Nanobody recognition of a YCII-related domain

A protein surface that mixes carboxylates with nonpolar side chains poses a double problem: a partner must displace water from the oily parts while leaving the charged groups solvated or suitably paired. The target here, a YCII-related domain-containing protein from Actinomycetota, presents such a surface to a nanobody (VHH). All structures and binding effects described are predicted by computation, and none has been measured in a laboratory.

Target sequence: MSYLWTAELTPGAETSDDDLAGAGIGKRFDDQAQAEAWLAEYYDDLSDLGVAQVSLFEEDRLVYGPMSLDEQ

Starting nanobody: QVQLQESGGGLVQAGDSLRLSCAASGRIPSNFAFGWFRQAPGKEREFVAGIELIDGSTHYADFVKGRFTISRDNVKNTVYLQMNSLKPEDTAVYYCAARFWISGSWAEEDFHYWGQGTQVTVSS

Here is the predicted structure of the unmutated complex.
Amino acid sequence: MSYLWTAELTPGAETSDDDLAGAGIGKRFDDQAQAEAWLAEYYDDLSDLGVAQVSLFEEDRLVYGPMSLDEQ
Amino acid sequence: QVQLQESGGGLVQAGDSLRLSCAASGRIPSNFAFGWFRQAPGKEREFVAGIELIDGSTHYADFVKGRFTISRDNVKNTVYLQMNSLKPEDTAVYYCAARFWISGSWAEEDFHYWGQGTQVTVSS
């Protein structure tokens, strides 16, 4: 099974697909727990890069999301 | 990343009250949840109480019902556990933990951020 995060950018952000890939968007994980642990470590970096929301997919199936990275 | 630090533990008598604090620092997305867990010597760590930041909803383990209250101070990014009517059985190290909102689960394995723990000792 293959899990990955997709990203939605803050309106007006000019972050490229290469920037997102360099930050780990599109990385594949063997299970959901590993994907979630990765996000728990890197969500600040994604937010700094202009990512506003993320969604978790298992192959082509949406597992959950979009999940906002914005502070309350 | 989020860092959590507990405080307020100590030695008290049965029947006393104690308030634990968990100071959270770093970026805290609105979809985080906070939980208190405890671990007595020789036992597995167990869920005590939790609060979802998005809507303020709370959840309590059955053994806690009516005695402990979890609350949050949004201004200070601090989560509290008010413990009333303490019993010797409540003696444990108490941990503050946090997770992203995912399934509403309060299982230990869903929490990715943990404090170092604070000792609570209740004597007869």
């Amino acid at each position: 099974m293959s899990y990955l995060w997709t990203a939605e950018l803050t309106p007006g952000a000019e972050t490229s697909d290469d920037d997102l890939a360099g930050a780990g968007i599109g990385k594949r994980f063997d299970d959901q727990a590993q994907a979630e642990a990765w996000l728990a470590e890197y969500y600040d970096d994604l937010s700094d890069l202009g990512v506003a929301q993320v969604s978790l997919f298992e192959e082509d199936r949406l597992v959950y999301g979009p999940m906002s990275l914005d502070e309350q | 990343q989020v860092q959590l630090q507990e405080s307020g533990g100590g030695l008290v008598q049965a029947g006393d009250s104690l308030r634990l604090s968990c100071a959270a620092s770093g970026r805290i997305p609105s979809n985080f949840a906070f939980g208190w867990f405890r671990q007595a010597p020789g036992k597995e760590r167990e869920f005590v109480a939790g609060i979802e930041l998005i809507d303020g909803s709370t959840h309590y383990a059955d053994f806690v019902k009516g005695r402990f209250t979890i609350s949050r101070d949004n201004v200070k990014n601090t989560v509290y556990l008010q413990m009333n009517s303490l019993k010797p059985e409540d003696t444990a190290v108490y941990y503050c933990a946090a997770r992203f909102w995912i399934s509403g689960s309060w299982a230990e394995e869903d929490f990715h951020y943990w404090g170092q723990g604070t000792q609570v000792t209740v004597s007869s």

The starting nanobody, which the model cannot place reliably on the target, is the first working design.

Trial 1. Phe100Gln and Ile102Asp, both in CDR3, together come out behind in the prediction. Two hydrophobic side chains become polar, but neither version has a dependable binding geometry, so contacts cannot explain the difference. The starting sequence stays.

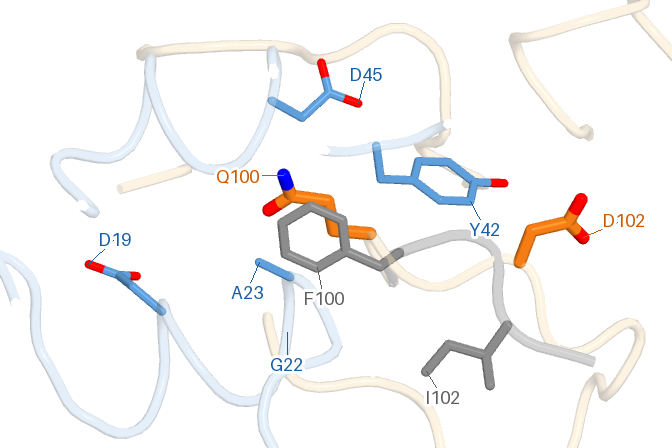
Phe100Gln and Ile102Asp near target Asp19, Tyr42 and Asp45, with the old binder laid onto the new pose; old side chains are gray, new ones orange and target residues blue. These views use one predicted model apiece and draw its polar contacts as dashes; the description keeps to bonds found in a majority of the models.

Trial 2. Asn31Arg in CDR1, paired with Tyr113Trp in CDR3, is predicted to be deleterious. Both side chains grow and one gains a positive charge, yet placement on this acidic target remains uncertain. Neither change is kept.

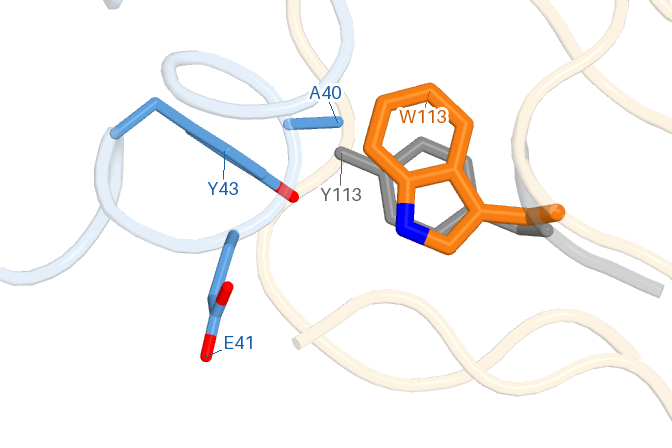
Tyr113Trp with target Ala40, Glu41 and Tyr43.

Trial 3. With Pro29Lys and Ser30Tyr in CDR1, the nanobody is expected to be a weaker binder. A flexible cation replaces a rigid ring, and a phenol replaces a small alcohol. No trustworthy complex emerges to show why this fares worse, and both are dropped.

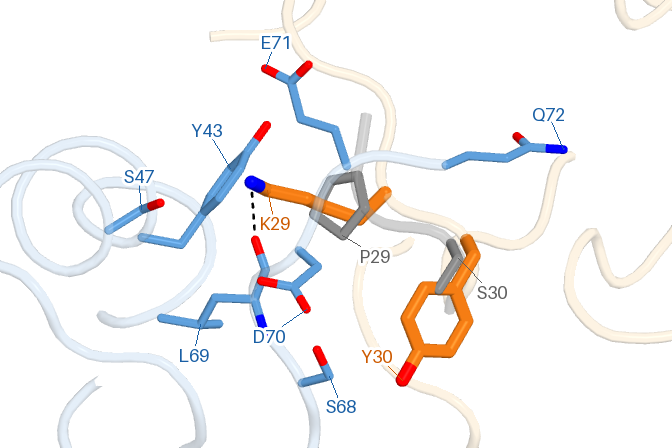
Pro29Lys and Ser30Tyr beside target Tyr43, Ser47 and Ser68 through Gln72.

Trial 4. Ser30Ile and Ile102Val come out ahead in the prediction, and a defined complex appears. In CDR1, Ile30 lies against Gln72 of the target's C-terminal tail and forms a backbone-to-backbone hydrogen bond with target Asp70. In CDR3, Val102 rests on target Glu36, Tyr64 and Met67. The two contributions cannot be separated, and both changes enter the working design.

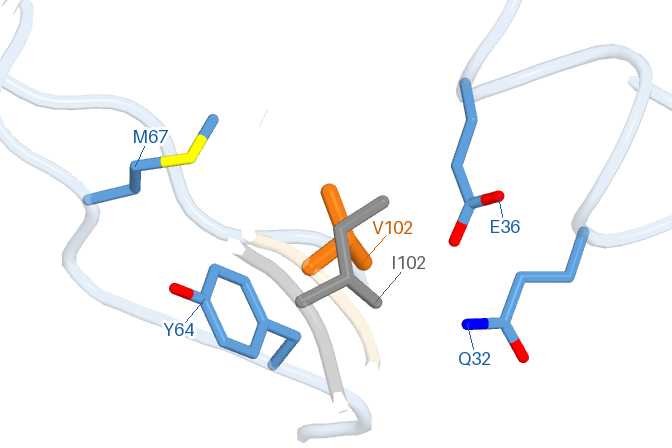
Ile102Val with target Gln32, Glu36, Tyr64 and Met67.

Trial 5. Phe100Val alone is predicted to be strongly deleterious. The phenyl ring contacts Leu39, Ala40 and Tyr43 in the target's helical region and Met67 and Leu69 in its tail; with valine, the complex loses definition. Valine is probably too short to span this hydrophobic patch, and Phe100 stays.

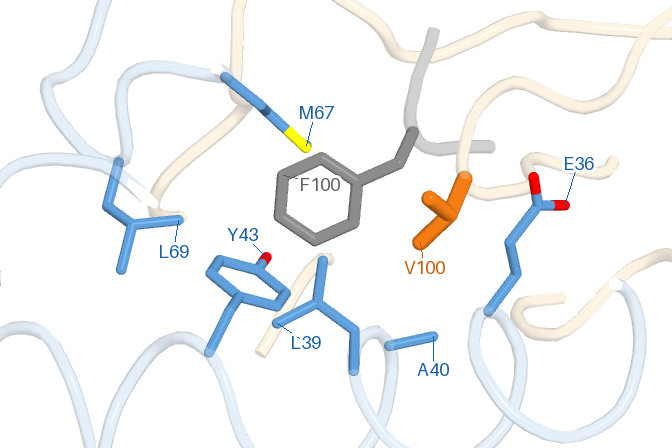
Phe100Val among target Leu39, Ala40, Tyr43, Met67 and Leu69.

Trial 6. Asn31Leu makes the nanobody far less likely to bind, by the model. Asparagine touches target Met67 and hydrogen-bonds to the backbone of target Ser68, whereas the leucine variant finds no reliable position. Leucine is of similar size but its side chain cannot hydrogen-bond, which suggests that polarity matters here. Asn31 is retained.

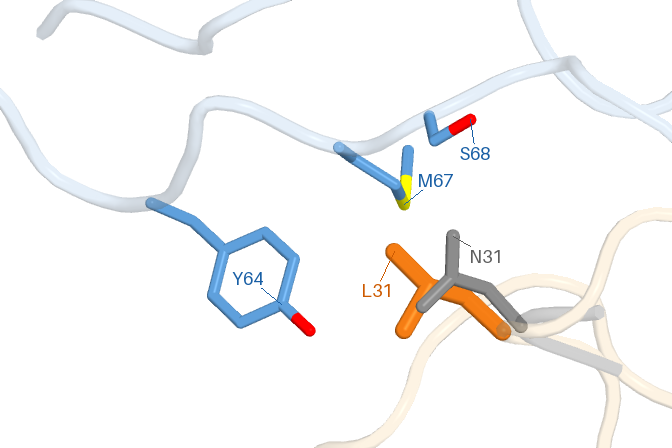
Asn31Leu beside target Tyr64, Met67 and Ser68.

Trial 7. Pro29Val with Tyr113Phe is expected to give a stronger binder. Val29 keeps proline's contacts with target Tyr43 and Leu69. Phe113, lacking the hydroxyl, gives up a hydrogen bond to the backbone of target Ala40 but now touches Tyr43 as well as Ala40. Binder Gln1 and Val2 also engage target Tyr43, binder Arg27 trades a salt bridge with target Asp48 for a hydrogen bond to the Leu69 backbone, and binder Phe100 loses touch with Leu69. Closer enclosure of Tyr43 may account for the gain. Both changes are carried forward.

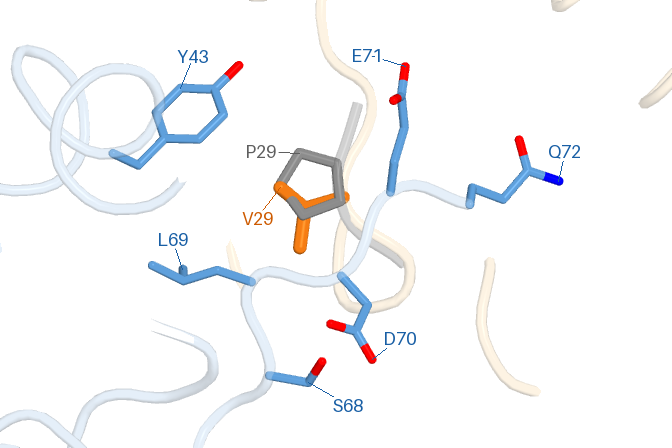
Pro29Val with target Tyr43 and Ser68 through Gln72.

Trial 8. Arg27His in CDR1 and Trp101Phe in CDR3 come out far ahead in the prediction. His27 preserves arginine's packing against target Tyr43, Asp44 and Glu71 and its hydrogen bonds with Tyr43 and Leu69. It gains a hydrogen bond to Asp44, while losing one to Ser47 and the salt bridge with Glu71. Phe101 only grazes target Tyr64, on which tryptophan rested, and binder Ile30, Asn31 and Arg72 lose hydrogen bonds to the target's tail. These contacts do not readily explain so large a gain. The working design takes both changes.

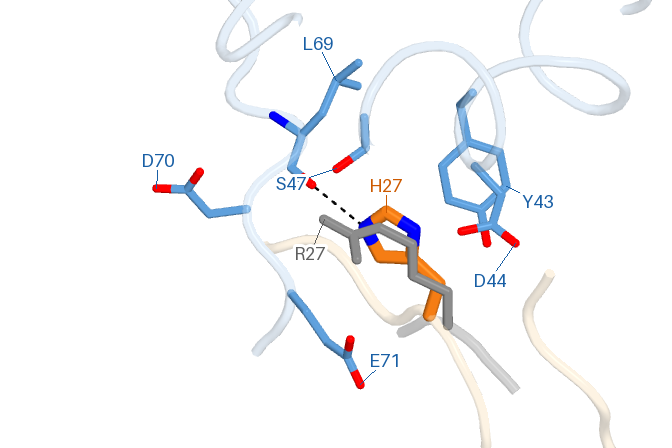
Arg27His among target Tyr43, Asp44, Ser47, Leu69 and Glu71.

Trial 9. Asn31Asp is predicted to be beneficial. Aspartate keeps the hydrogen bond that asparagine now makes to target Tyr64, stays against Met67 and adds packing with Tyr64. A carboxylate may be the better acceptor for the phenolic hydroxyl, even on a target that is acidic overall. Asp31 is adopted.

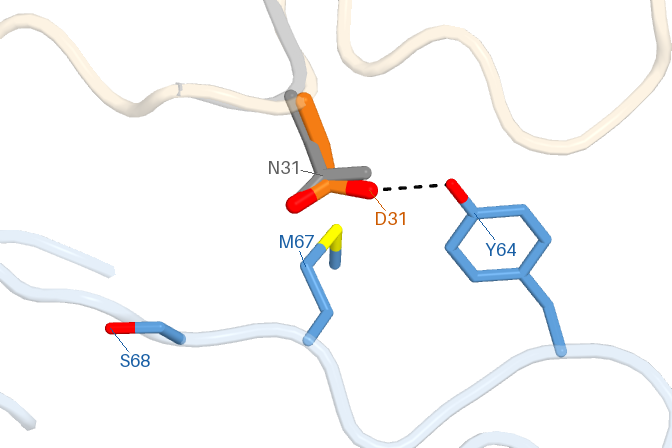
Asn31Asp beside target Tyr64, Met67 and Ser68.

Trial 10. Ile30Trp and Phe100Leu yield what is expected to be a weaker binder. Trp30 lies on target Gln72 as isoleucine does, and binder Arg72 regains a hydrogen bond to that residue. Leu100 reaches target Leu39, Ala40 and Met67 but misses Tyr43, and the binder's N-terminus loses backbone hydrogen bonds. The missing phenyl ring is a plausible cause, though Trp30 may contribute. Both are discarded.

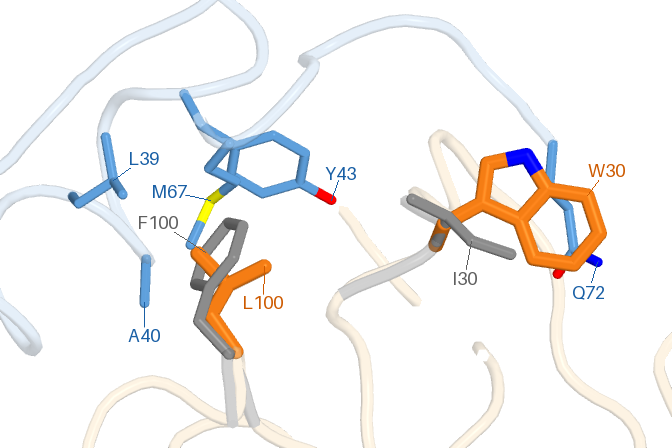
Phe100Leu and Ile30Trp with target Leu39, Ala40, Tyr43, Met67 and Gln72.

Trial 11. Val29Ser falls far behind in the prediction. Serine forms a hydrogen bond to the backbone of target Ser68 but abandons valine's packing against Tyr43 and Leu69, and binder Gln1 and Val2 lose hydrogen bonds. New tail contacts from binder Asp31 and Phe100 apparently cannot make up for a nonpolar bridge between helix and tail. Val29 remains.

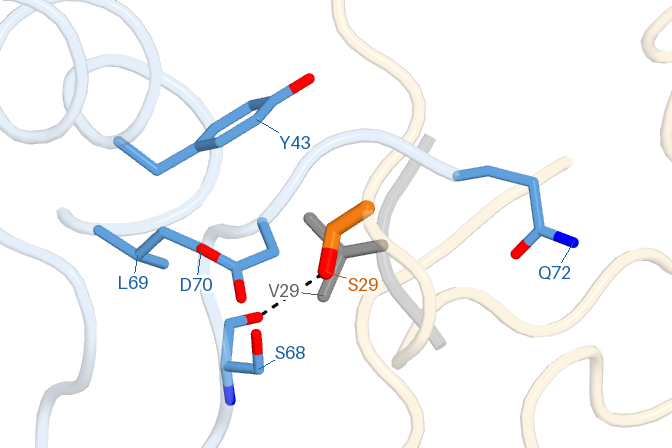
Val29Ser near target Tyr43, Ser68 and Leu69.

Trial 12. After His27Asp, the model finds the nanobody much less likely to bind. Aspartate keeps histidine's packing partners but loses the hydrogen bonds to target Asp44 and the Leu69 backbone. Its carboxylate also sits close to those of target Asp44 and Glu71, so repulsion probably adds to the cost. The working design keeps His27.

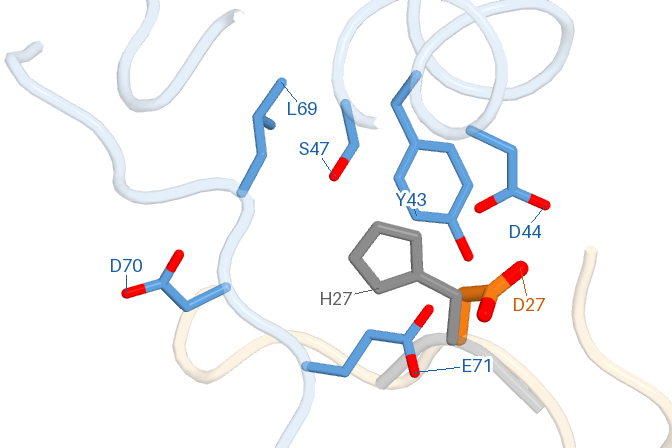
His27Asp among target Tyr43, Asp44, Leu69 and Glu71.

Trial 13. Ile28His in CDR1 with Arg99Tyr in CDR3 is predicted to be highly deleterious. In the working design, Ile28 pairs its backbone with that of target Gln72, and Arg99 forms a salt bridge with target Glu36. The variant cannot be placed with confidence. Loss of the ion pair may be responsible, but neither change is tested alone, and neither is kept.

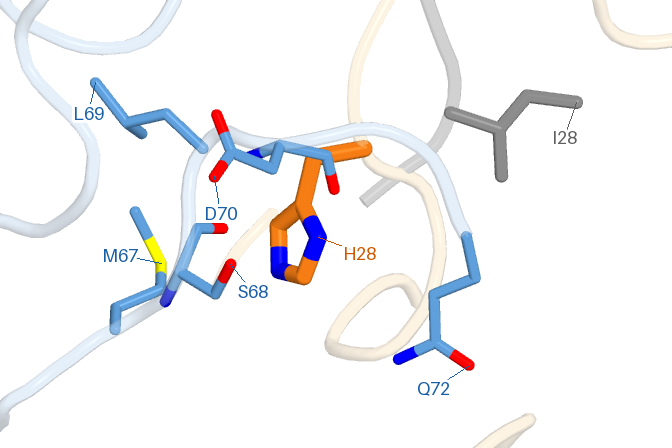
Ile28His beside target Met67 through Asp70 and Gln72.

Trial 14. Phe100Val and Phe113Leu together come out behind in the prediction. Of the phenyl ring's partners, Val100 retains only target Ala40, while Leu113 loses Ala40 and Tyr43 and makes no persistent contact. Binder Phe101 and Val102 gain contacts with target Tyr64, but Arg99 loses its salt bridge. The smaller side chains seem unable to cover the helical surface, and both phenylalanines stay.

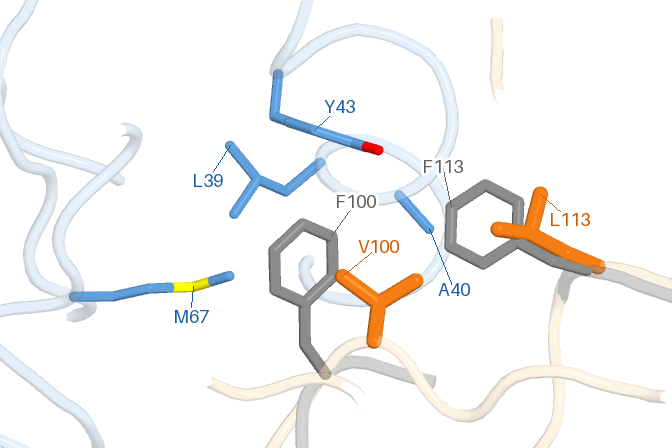
Phe100Val and Phe113Leu with target Leu39, Ala40, Tyr43 and Met67.

Trial 15. With Phe32Leu in CDR1 and Phe100His, the nanobody is expected to be a far weaker binder. Both original rings touch target Tyr43, and without them no reliable complex is found. Histidine may be too polar for the hydrophobic patch, although its effect cannot be separated from that of Leu32. The pair is set aside.

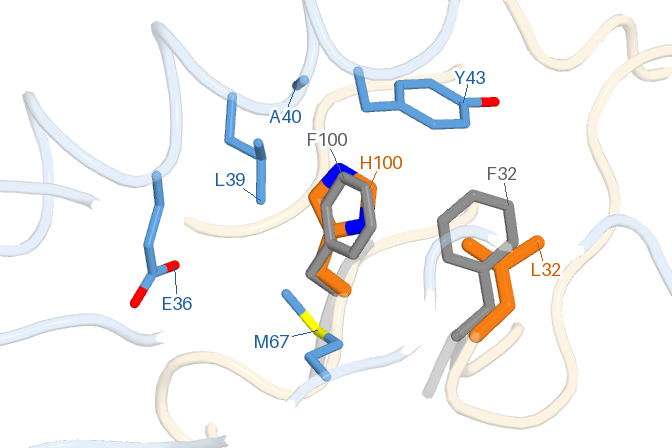
Phe100His and Phe32Leu, laid onto the earlier design's pose, with target Leu39, Ala40, Tyr43 and Met67.

Trial 16. His27Met and Phe32Lys leave the nanobody far less likely to bind, by the model, and its position is undefined. Methionine is a poor substitute in histidine's hydrogen bond to target Asp44, and lysine brings a charge where a ring meets target Tyr43. Either could be responsible. The working design is unchanged.

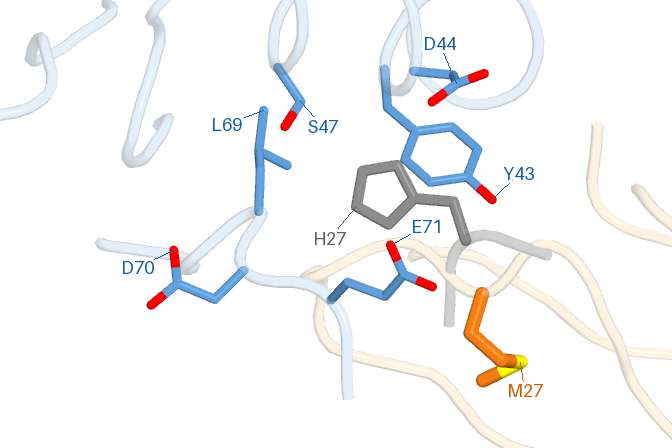
His27Met, laid onto the earlier design's pose, with target Tyr43, Asp44, Leu69 and Glu71.

The best design is the one reached in trial 9, carrying Arg27His, Pro29Val, Ser30Ile, Asn31Asp, Trp101Phe, Ile102Val and Tyr113Phe. It comes out far ahead of the start in the prediction, with a confidently modelled interface.

Final nanobody: QVQLQESGGGLVQAGDSLRLSCAASGHIVIDFAFGWFRQAPGKEREFVAGIELIDGSTHYADFVKGRFTISRDNVKNTVYLQMNSLKPEDTAVYYCAARFFVSGSWAEEDFHFWGQGTQVTVSS

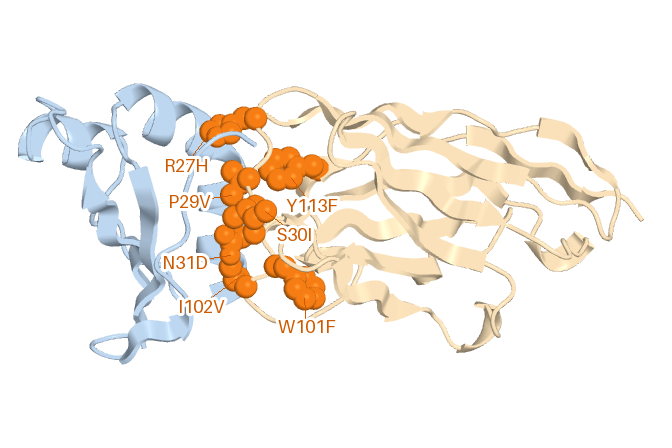
The final complex, with the target pale blue, the binder pale orange and side chains that differ from the start as orange spheres.

The predictions favor a binder that covers the nonpolar surface formed by target Leu39, Ala40, Tyr43, Met67 and Leu69. Phenylalanine at binder position 100 is central, supported by phenyl rings at 32 and 113 and a compact hydrophobic side chain at 29, all touching Tyr43. Binder Ile30 and Val102 extend the packing to target Gln72 and Tyr64, while the N-terminus and Ile28 supply backbone hydrogen bonds.

Around this core, the favored polar groups match their immediate neighbors: binder His27 beside target Asp44 and Glu71, binder Asp31 at target Tyr64, and probably binder Arg99 opposite target Glu36. The predictions argue against smaller or more polar residues at 100, serine at 29, leucine at 31 and a negative charge at 27. On the evidence of paired changes only, they also disfavor removing the rings at 32 and 113.